# Substitutions in a nanobody against an EthD domain-containing protein

The target was an EthD domain-containing protein from Alphaproteobacteria. The site consisted mainly of helices, along with a short stretch of strand.

Target sequence: MAHATLIVTCSGGTYFDRDHYVDVHLPLALACWQRHGLESASAYFPRDADATDVSVGIYRFRDEDALHAALASAETEAVMADVPRFTDATVSRIVGTPL

Starting nanobody (VHH): DVQLVESGGGLVQAGGSLRLSCAASGFTARNYWSYWGRQAPGKGREWVSGIYNANGITAYASSVKGRFTISRDNAKNTLYLQMNNLKPEDTALYYCVKLPIKRRGGVVTPRGPVYWGQGTQVTVSS

Predicted complex (target, then binder):
């Protein structure tokens, strides 16, 4: 069964606290979604200061069913409630599978 | 050997307060989340509140925010949950969890097993 990846992009906004995202948000996501098959959480930030996206989060799940269970879970509310602590950017999500 | 032992549960009338404790022994991780979960009769497990050990940042489920406060005493290796203005729907088995975390190059993964307590019962009468 292939792994499934949740790709979360943040774009726009007036602030983005990179340290909070890496030091708090990613560990929170692991704490909330590990029981739903989350295997790793990673952050990437653009090198180009003019980039439209201000961050990309990569959340690798055991499989696609696990990813969907995580997104549908009550724990997702706690993950989303942390977002204002680090950004007011627009959050978008893409589900993908690696080749 | 890691042990997590919860205490402080009991029967309380609606509007009342309780303070839960979770004493840890044998736990030595540097980076970890500590959190409280609960399981009500006939329902799945619900994440309630957590605190990240490295910097003390807290998070709360919306159903308890403003009523519950998570805290810790690192000298005693003890996690606390102050529960105020309790409601019948708060009735559940409350358990503490410690999730050790490895951070490497911006990647966050679990570091070994997740540790669970056996829980302490909270019953809120109307």
């Amino acid at each position: 069964m292939a792994h499934a990846t949740l790709i979360v992009t943040c774009s726009g906004g007036t602030y983005f606290d990179r340290d909070h995202y890496v030091d708090v948000h990613l560990p929170l996501a692991l704490a909330c979604w590990q029981r739903h098959g989350l295997e790793s959480a990673s952050a990437y930030f653009p090198r180009d200061a003019d980039a439209t996206d201000v961050s990309v989060g990569i959340y690798r799940f055991r499989d696609e069913d696990a990813l969907h269970a995580a997104l549908a879970s009550a724990e997702t509310e706690a993950v989303m409630a942390d977002v204002p602590r680090f950004t007011d950017a627009t959050v978008s999500r893409i589900v993908g599978t690696p080749l | 050997d890691v042990q997590l032992v919860e205490s402080g549960g009991g029967l309380v009338q609606a509007g009342g307060s309780l303070r839960l404790s979770c004493a840890a022994s044998g736990f030595t991780a540097r980076n970890y989340w500590s959190y409280w979960g609960r399981q009500a009769p006939g329902k799945g497990r619900e994440w309630v509140s957590g605190i990240y050990n490295a910097n003390g940042i807290t998070a709360y489920a919306s159903s308890v925010k403003g009523r519950f406060t998570i805290s810790r005493d690192n000298a005693k290796n003890t996690l606390y949950l102050q529960m105020n203005n309790l409601k019948p729907e708060d009735t559940a088995l409350y358990y503490c969890v410690k999730l050790p975390i490895k951070r490497r190059g911006g990647v966050v993964t679990p570091r070994g097993p997740v540790y669970w307590g056996q829980g302490t019962q909270v019953t809120v009468s109307s």

All structures and binding effects here are computed predictions, not experimental findings. Numbering is sequential along each chain rather than by an antibody scheme. Each trial made substitutions in the parent sequence, the best nanobody so far. Residues are the binder's unless labelled as the target's.

## Trial 1: p.Asn55Leu, p.Thr58Val and p.Leu99Phe

In CDR2, Asn55 grazed target Asp23 and Val24, and the Thr58 backbone hydrogen-bonded to target Arg85. In CDR3, Leu99 lay against target Leu30 and Ala31. Carrying these substitutions, the modelled complex appeared less stable than the parent's. No reliable pose emerged to explain why.

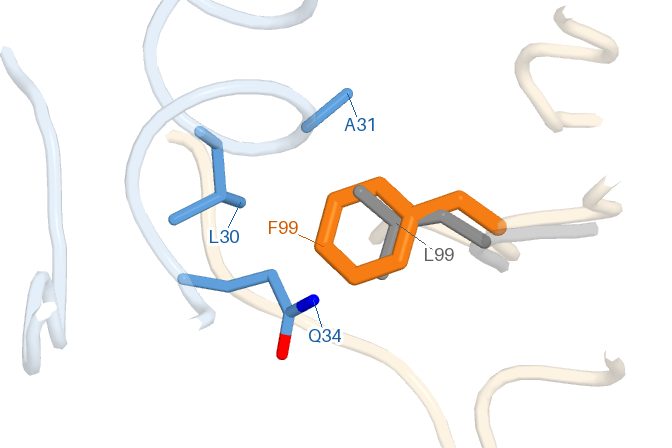
p.Leu99Phe near target Leu30, Ala31 and Gln34, with the old side chain gray, the new one orange and target residues blue. Throughout, dashed lines are the polar contacts of just the one model drawn; the text follows the consensus of the predictions, so the two can differ.

## Trial 2: p.Thr58Val and p.Val108Leu

Thr58 changed again, now with CDR3's Val108, which touched target Leu26, Pro27 and Leu30 and paired backbones with target Ala41. Versus the parent sequence, this variant was predicted to bind worse. Its placement was uncertain, though leucine may have been too long for that hydrophobic patch.

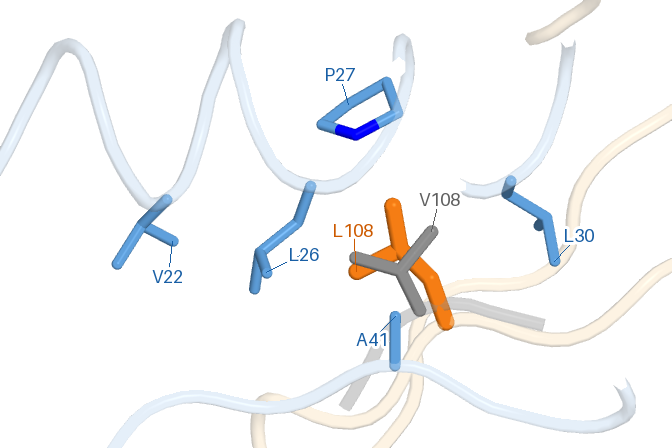
p.Val108Leu among target Leu26, Pro27, Leu30 and Ala41.

## Trial 3: p.Trp33Leu, p.Tyr52Asn and p.Arg103Tyr

CDR1's Trp33 covered target Pro27, Leu28 and Ala31, CDR2's Tyr52 met target Pro27, and CDR3's Arg103 formed a salt bridge with target Asp23. For this trio, computed binding was lower. The pose was unresolved, but replacing two aromatic contacts and a charge pair was plausibly costly.

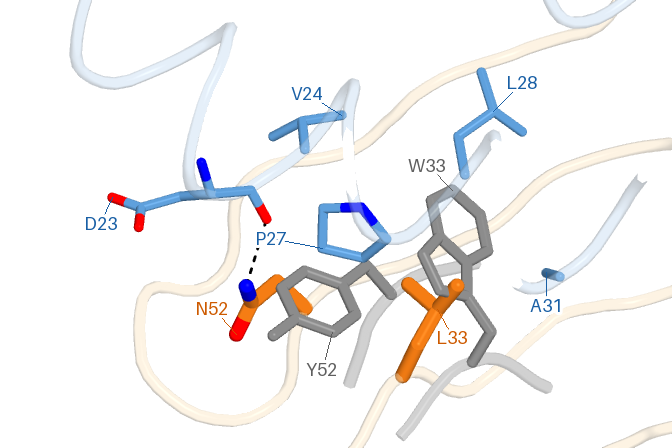
p.Trp33Leu and p.Tyr52Asn beside target Pro27, Leu28 and Ala31.

## Trial 4: p.Tyr52Gly and p.Ala59Trp

Consider removing the Tyr52 ring from target Pro27 while enlarging CDR2's Ala59, which skimmed target Leu28 and Arg85. Relative to the parent sequence, predicted affinity was raised, and both substitutions were kept.

Trp59 rested on target Leu28 and hydrogen-bonded to target Asp82, while Tyr35 took over from Trp33 at target Leu28. Tryptophan's broad ring may have supplied missing surface, although neither substitution was tested alone.

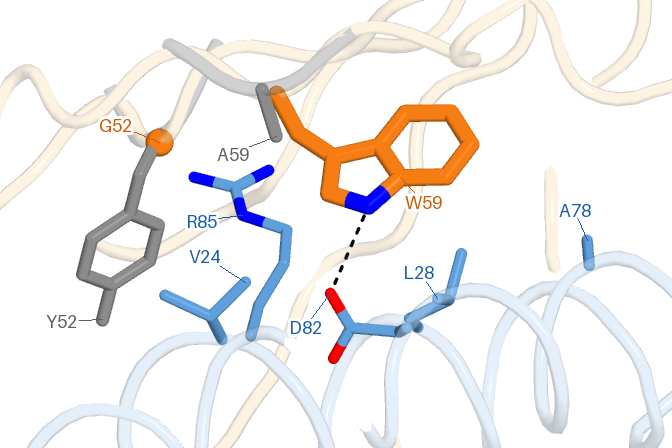
p.Ala59Trp and p.Tyr52Gly near target Val24, Leu28 and Asp82, with the old binder laid onto the new pose.

## Trial 5: p.Asn55Tyr and p.Val107Asp

Asn55 lightly touched target Asp23, and CDR3's Val107 brushed target Ala41 and Ser42. In comparison to the parent sequence, the variant showed a predicted loss of affinity. Tyr55 leaned on target Asp23 and Asp107 hydrogen-bonded to target Ser42, but Trp59 left target Leu28. The new bond may not have repaid the cost of stripping water from a charge.

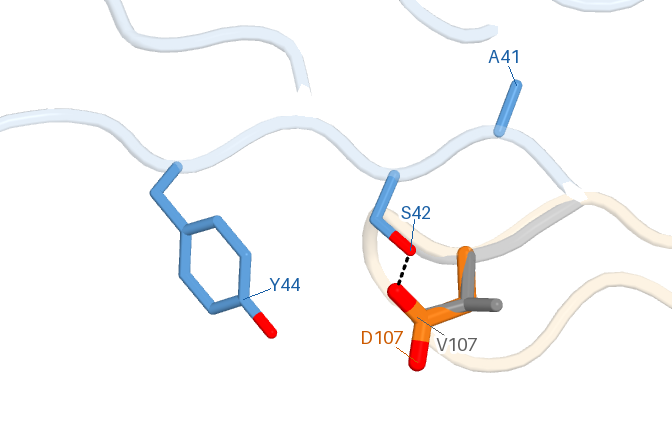
p.Val107Asp beside target Ala41, Ser42 and Tyr44.

## Trial 6: p.Gly52Leu

Gly52 had no lasting target contact. Carrying leucine there, the modelled complex appeared far less stable than the parent's. Leu52 reached target Asp23, while Tyr35 lost target Leu28 and framework Trp47 lost target Ala31. The added bulk probably disturbed this parent's packing.

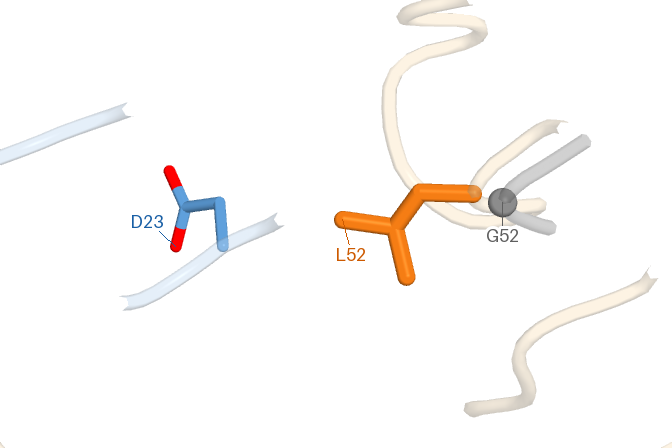
p.Gly52Leu next to target Asp23.

## Trial 7: p.Trp33Leu and p.Pro113Asp

Trp33 now lay on target Val24 and Pro27, and CDR3's Pro113 grazed target Gln34. Versus the parent sequence, the pair was predicted to bind much worse. No dependable pose resulted; lost aromatic surface or a loop loosened without proline could have been responsible.

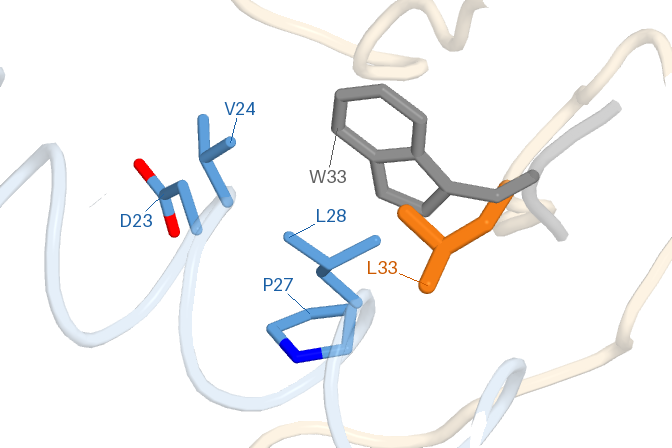
p.Trp33Leu near target Val24, Pro27 and Leu28.

## Trial 8: p.Thr58Lys

Thr58 by now only brushed target Arg85. For p.Thr58Lys, expected binding was lower. Lys58 found no steady partner, and the contacts offered no clear explanation.

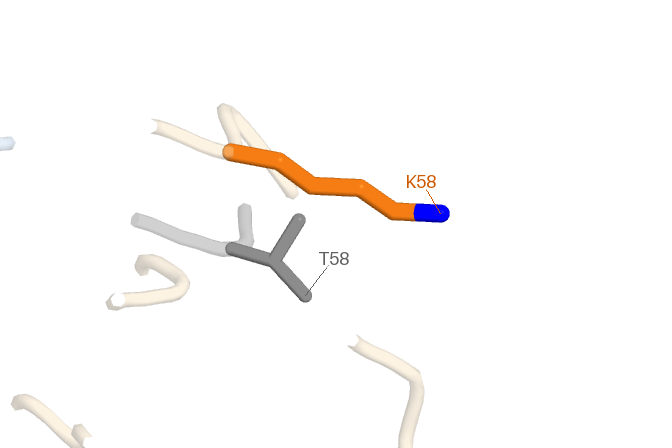
p.Thr58Lys, with no target residue close enough to be drawn.

## Trial 9: p.Gly106Ser

Consider serine in place of CDR3's Gly106, which shared a backbone hydrogen bond with target Ala43. Relative to the parent sequence, predicted affinity was raised, and the substitution was carried forward. Ser106 kept that bond, added another to the same backbone and nestled against target Val22 and Ala43. A small hydroxyl-bearing side chain apparently suited this strand.

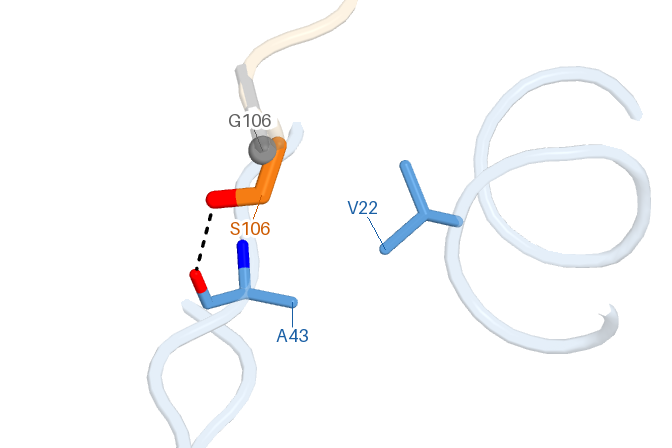
p.Gly106Ser beside target Val22 and Ala43.

## Trial 10: p.Leu99Lys and p.Arg103Phe

Leu99 contacted target Leu30 and Ala31, while Arg103 touched target Val22 and paired with target Asp23. In comparison to the parent sequence, the variant showed a large computed loss of affinity. Its pose was unreliable, but putting charge on a hydrophobic patch and deleting a salt bridge were both likely penalties.

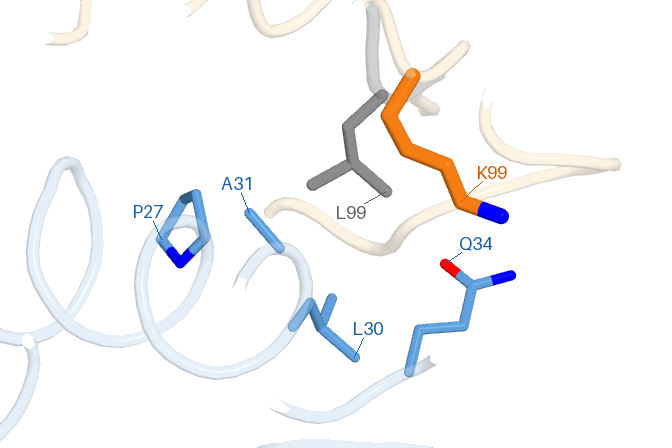
p.Leu99Lys near target Leu30, Ala31 and Gln34, with the variant laid onto the earlier pose.

## Trial 11: p.Trp33Phe, p.Trp59Ala and p.Ser106Gly

Trp33 met target Val24 and Pro27, Trp59 engaged target Leu28 and Asp82, and Ser106 held target Val22 and Ala43. Carrying three smaller residues, the modelled complex appeared about as stable as before, so the parent sequence stayed.

Ala59 and Gly106 gave up side-chain interactions, but Phe33 additionally reached target Leu28, and the Ala54 and Asn55 backbones bonded to target Asp23. Gains and losses may have cancelled.

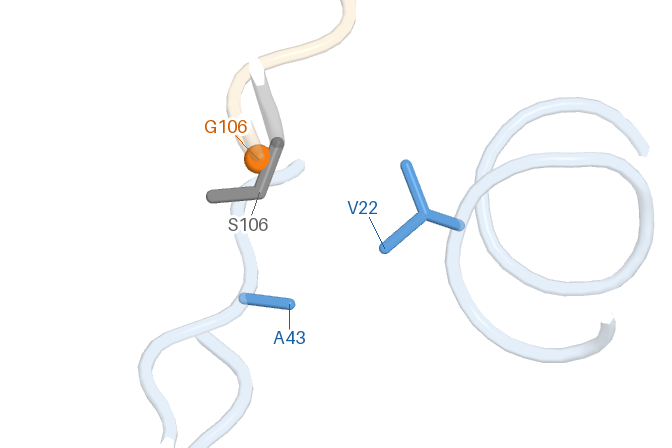
p.Ser106Gly beside target Val22 and Ala43.

## Trial 12: p.Tyr35Ile and p.Gly105Ile

CDR1's Tyr35 hydrogen-bonded to the target backbone at Pro27 and Leu28 and touched target Leu28 and Ala31. CDR3's Gly105 skimmed target Val22. For this pair, predicted binding was much lower. Ile35 retained only target Ala31, and Ile105 gained nothing. Isoleucine's side chain cannot hydrogen-bond, and the loop may also have needed glycine's flexibility.

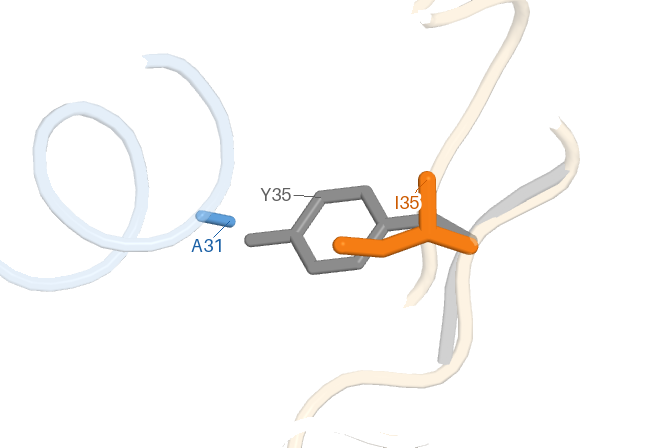
p.Tyr35Ile near target Ala31, with the old binder laid onto the new pose.

## Trial 13: p.Gly105Leu and p.Ser106Val

Consider enlarging both Gly105, at the fringe of target Val22, and Ser106, bonded to target Ala43. Relative to the parent sequence, computed affinity was sharply lowered. Val106 preserved the packing and backbone pairing but lacked the hydroxyl bond, and Leu105 added nothing. Replacing Gly105 may again have strained the loop.

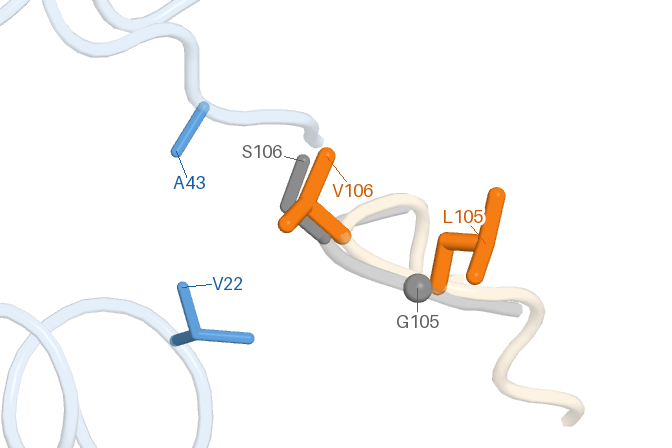
p.Ser106Val and p.Gly105Leu beside target Val22 and Ala43.

## Trial 14: p.Trp33Ala, p.Gly52Leu and p.Ser106Gly

Trp33 covered target Val24 and Pro27, Gly52 lacked a partner, and Ser106 met target Val22 and Ala43. In comparison to the parent sequence, the variant showed a predicted gain in affinity, and all three substitutions were kept.

Leu52 occupied the patch Trp33 had vacated, Gly106 retained its backbone bond, and Ile101 settled on target Pro27 and Leu30. Leu52 had fared badly alongside Trp33 in trial 6, so alanine may have made room for it.

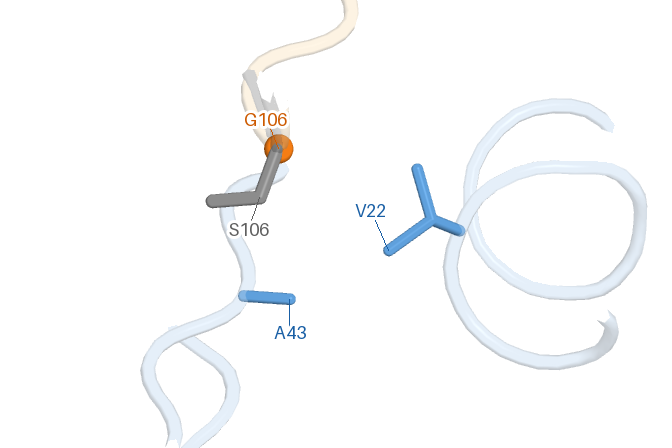
p.Ser106Gly with target Val22 and Ala43.

## Trial 15: p.Leu52Tyr and p.Trp59Ala

Leu52 sat on target Val24 and Pro27, while Trp59 now spanned target Leu28, Ala31, Cys32 and Ala78. Carrying both reversions, the modelled complex appeared far less stable than the parent's. The binder shifted, Tyr52 added target Asp23, and Ala59 reached only target Val24. Since Ala59 was tolerated in trial 11, the tryptophan may have mattered more once position 33 was small.

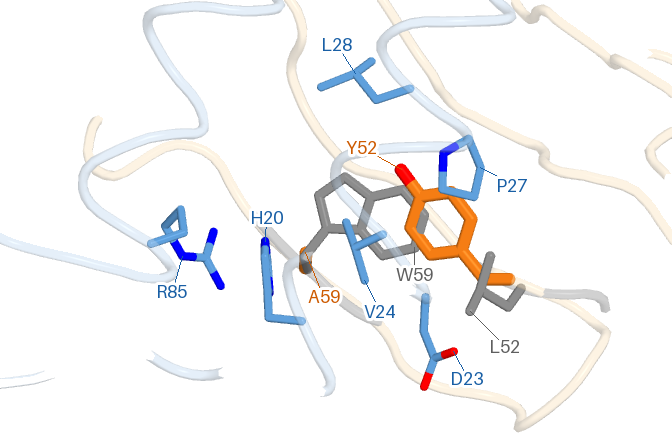
p.Leu52Tyr and p.Trp59Ala near target Asp23, Val24, Pro27 and Leu28, with the old binder laid onto the new pose.

## Trial 16: p.Tyr35Arg and p.Ala54Lys

Tyr35 now scarcely reached target Ala31, and CDR2's Ala54 made no persistent contact. Versus the parent sequence, the pair was predicted to bind better, and both were retained. Arg35 hydrogen-bonded to the backbone of target Ala31, while Lys54 stayed free. That bond may have helped, although the added positive charge could also have contributed.

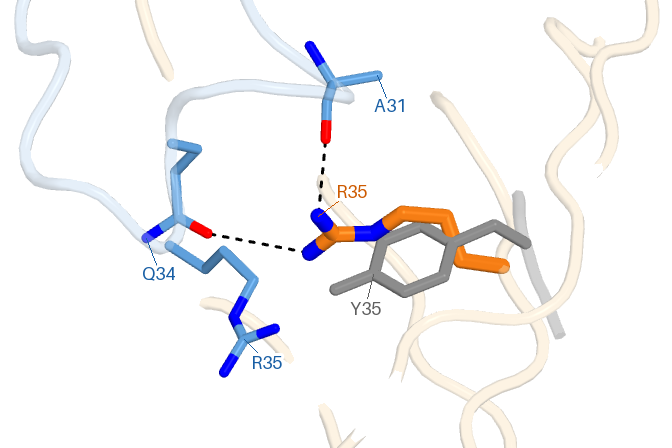
Binder p.Tyr35Arg near target Ala31, Gln34 and the target's own Arg35.

## Trial 17: p.Leu99Phe

Leu99 rested against target Leu30 and Gln34. For p.Leu99Phe alone, predicted binding was lower. Phe99 kept both contacts and added target Ala31, so lost contact was not the explanation. The rigid ring perhaps fitted less comfortably than leucine.

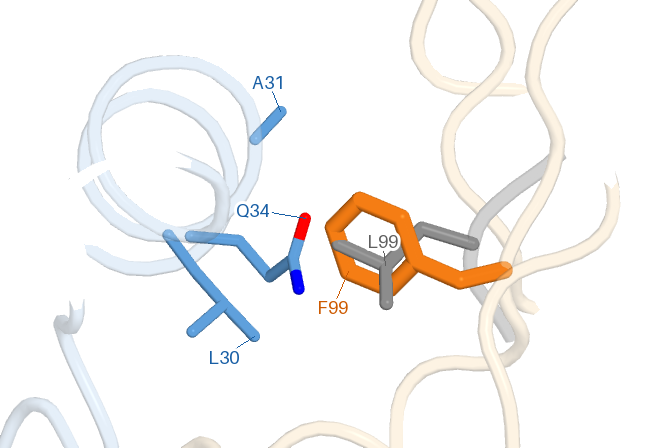
p.Leu99Phe against target Leu30, Ala31 and Gln34.

## The final design

The best design came from trial 16 and was predicted to bind far better than the starting nanobody. It carried p.Trp33Ala, p.Tyr35Arg, p.Tyr52Leu, p.Ala54Lys and p.Ala59Trp.

Final sequence: DVQLVESGGGLVQAGGSLRLSCAASGFTARNYASRWGRQAPGKGREWVSGILNKNGITWYASSVKGRFTISRDNAKNTLYLQMNNLKPEDTALYYCVKLPIKRRGGVVTPRGPVYWGQGTQVTVSS

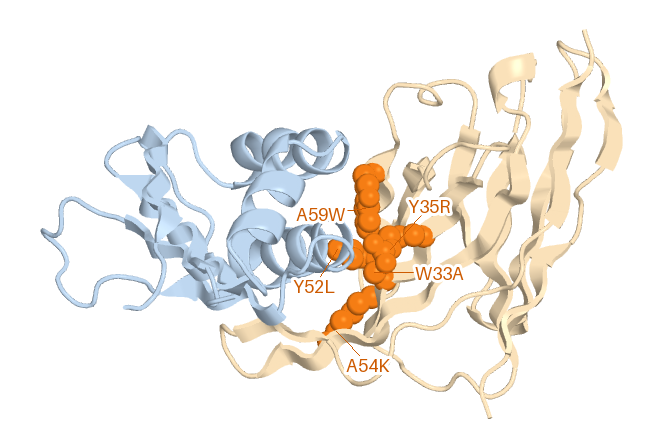
The whole final complex, with the target pale blue, the binder pale orange and side chains differing from the start as orange spheres.

## What this target wants from a binder

The predictions favored hydrophobic cover for the target's helices: Trp59 over target Leu28, Ala31, Cys32 and Ala78, and aliphatic Leu99, Ile101 and Val108 around target Leu30. Leucine at 52 suited target Pro27 and Leu28 when position 33 was small.

Favored polar contacts included Arg103 paired with target Asp23 and a hydrogen-bond donor at binder position 35 reaching the target backbone. The backbones at 106 and 108 bonded to target Ala43 and Ala41, with glycine or serine fitting at 106.

The predictions argued against Leu52 alongside Trp33, lysine at 58 and phenylalanine at 99. Less certainly, because these substitutions came in combinations, they discouraged bulk at 105, charge at 99 or 107, and removal of Arg103.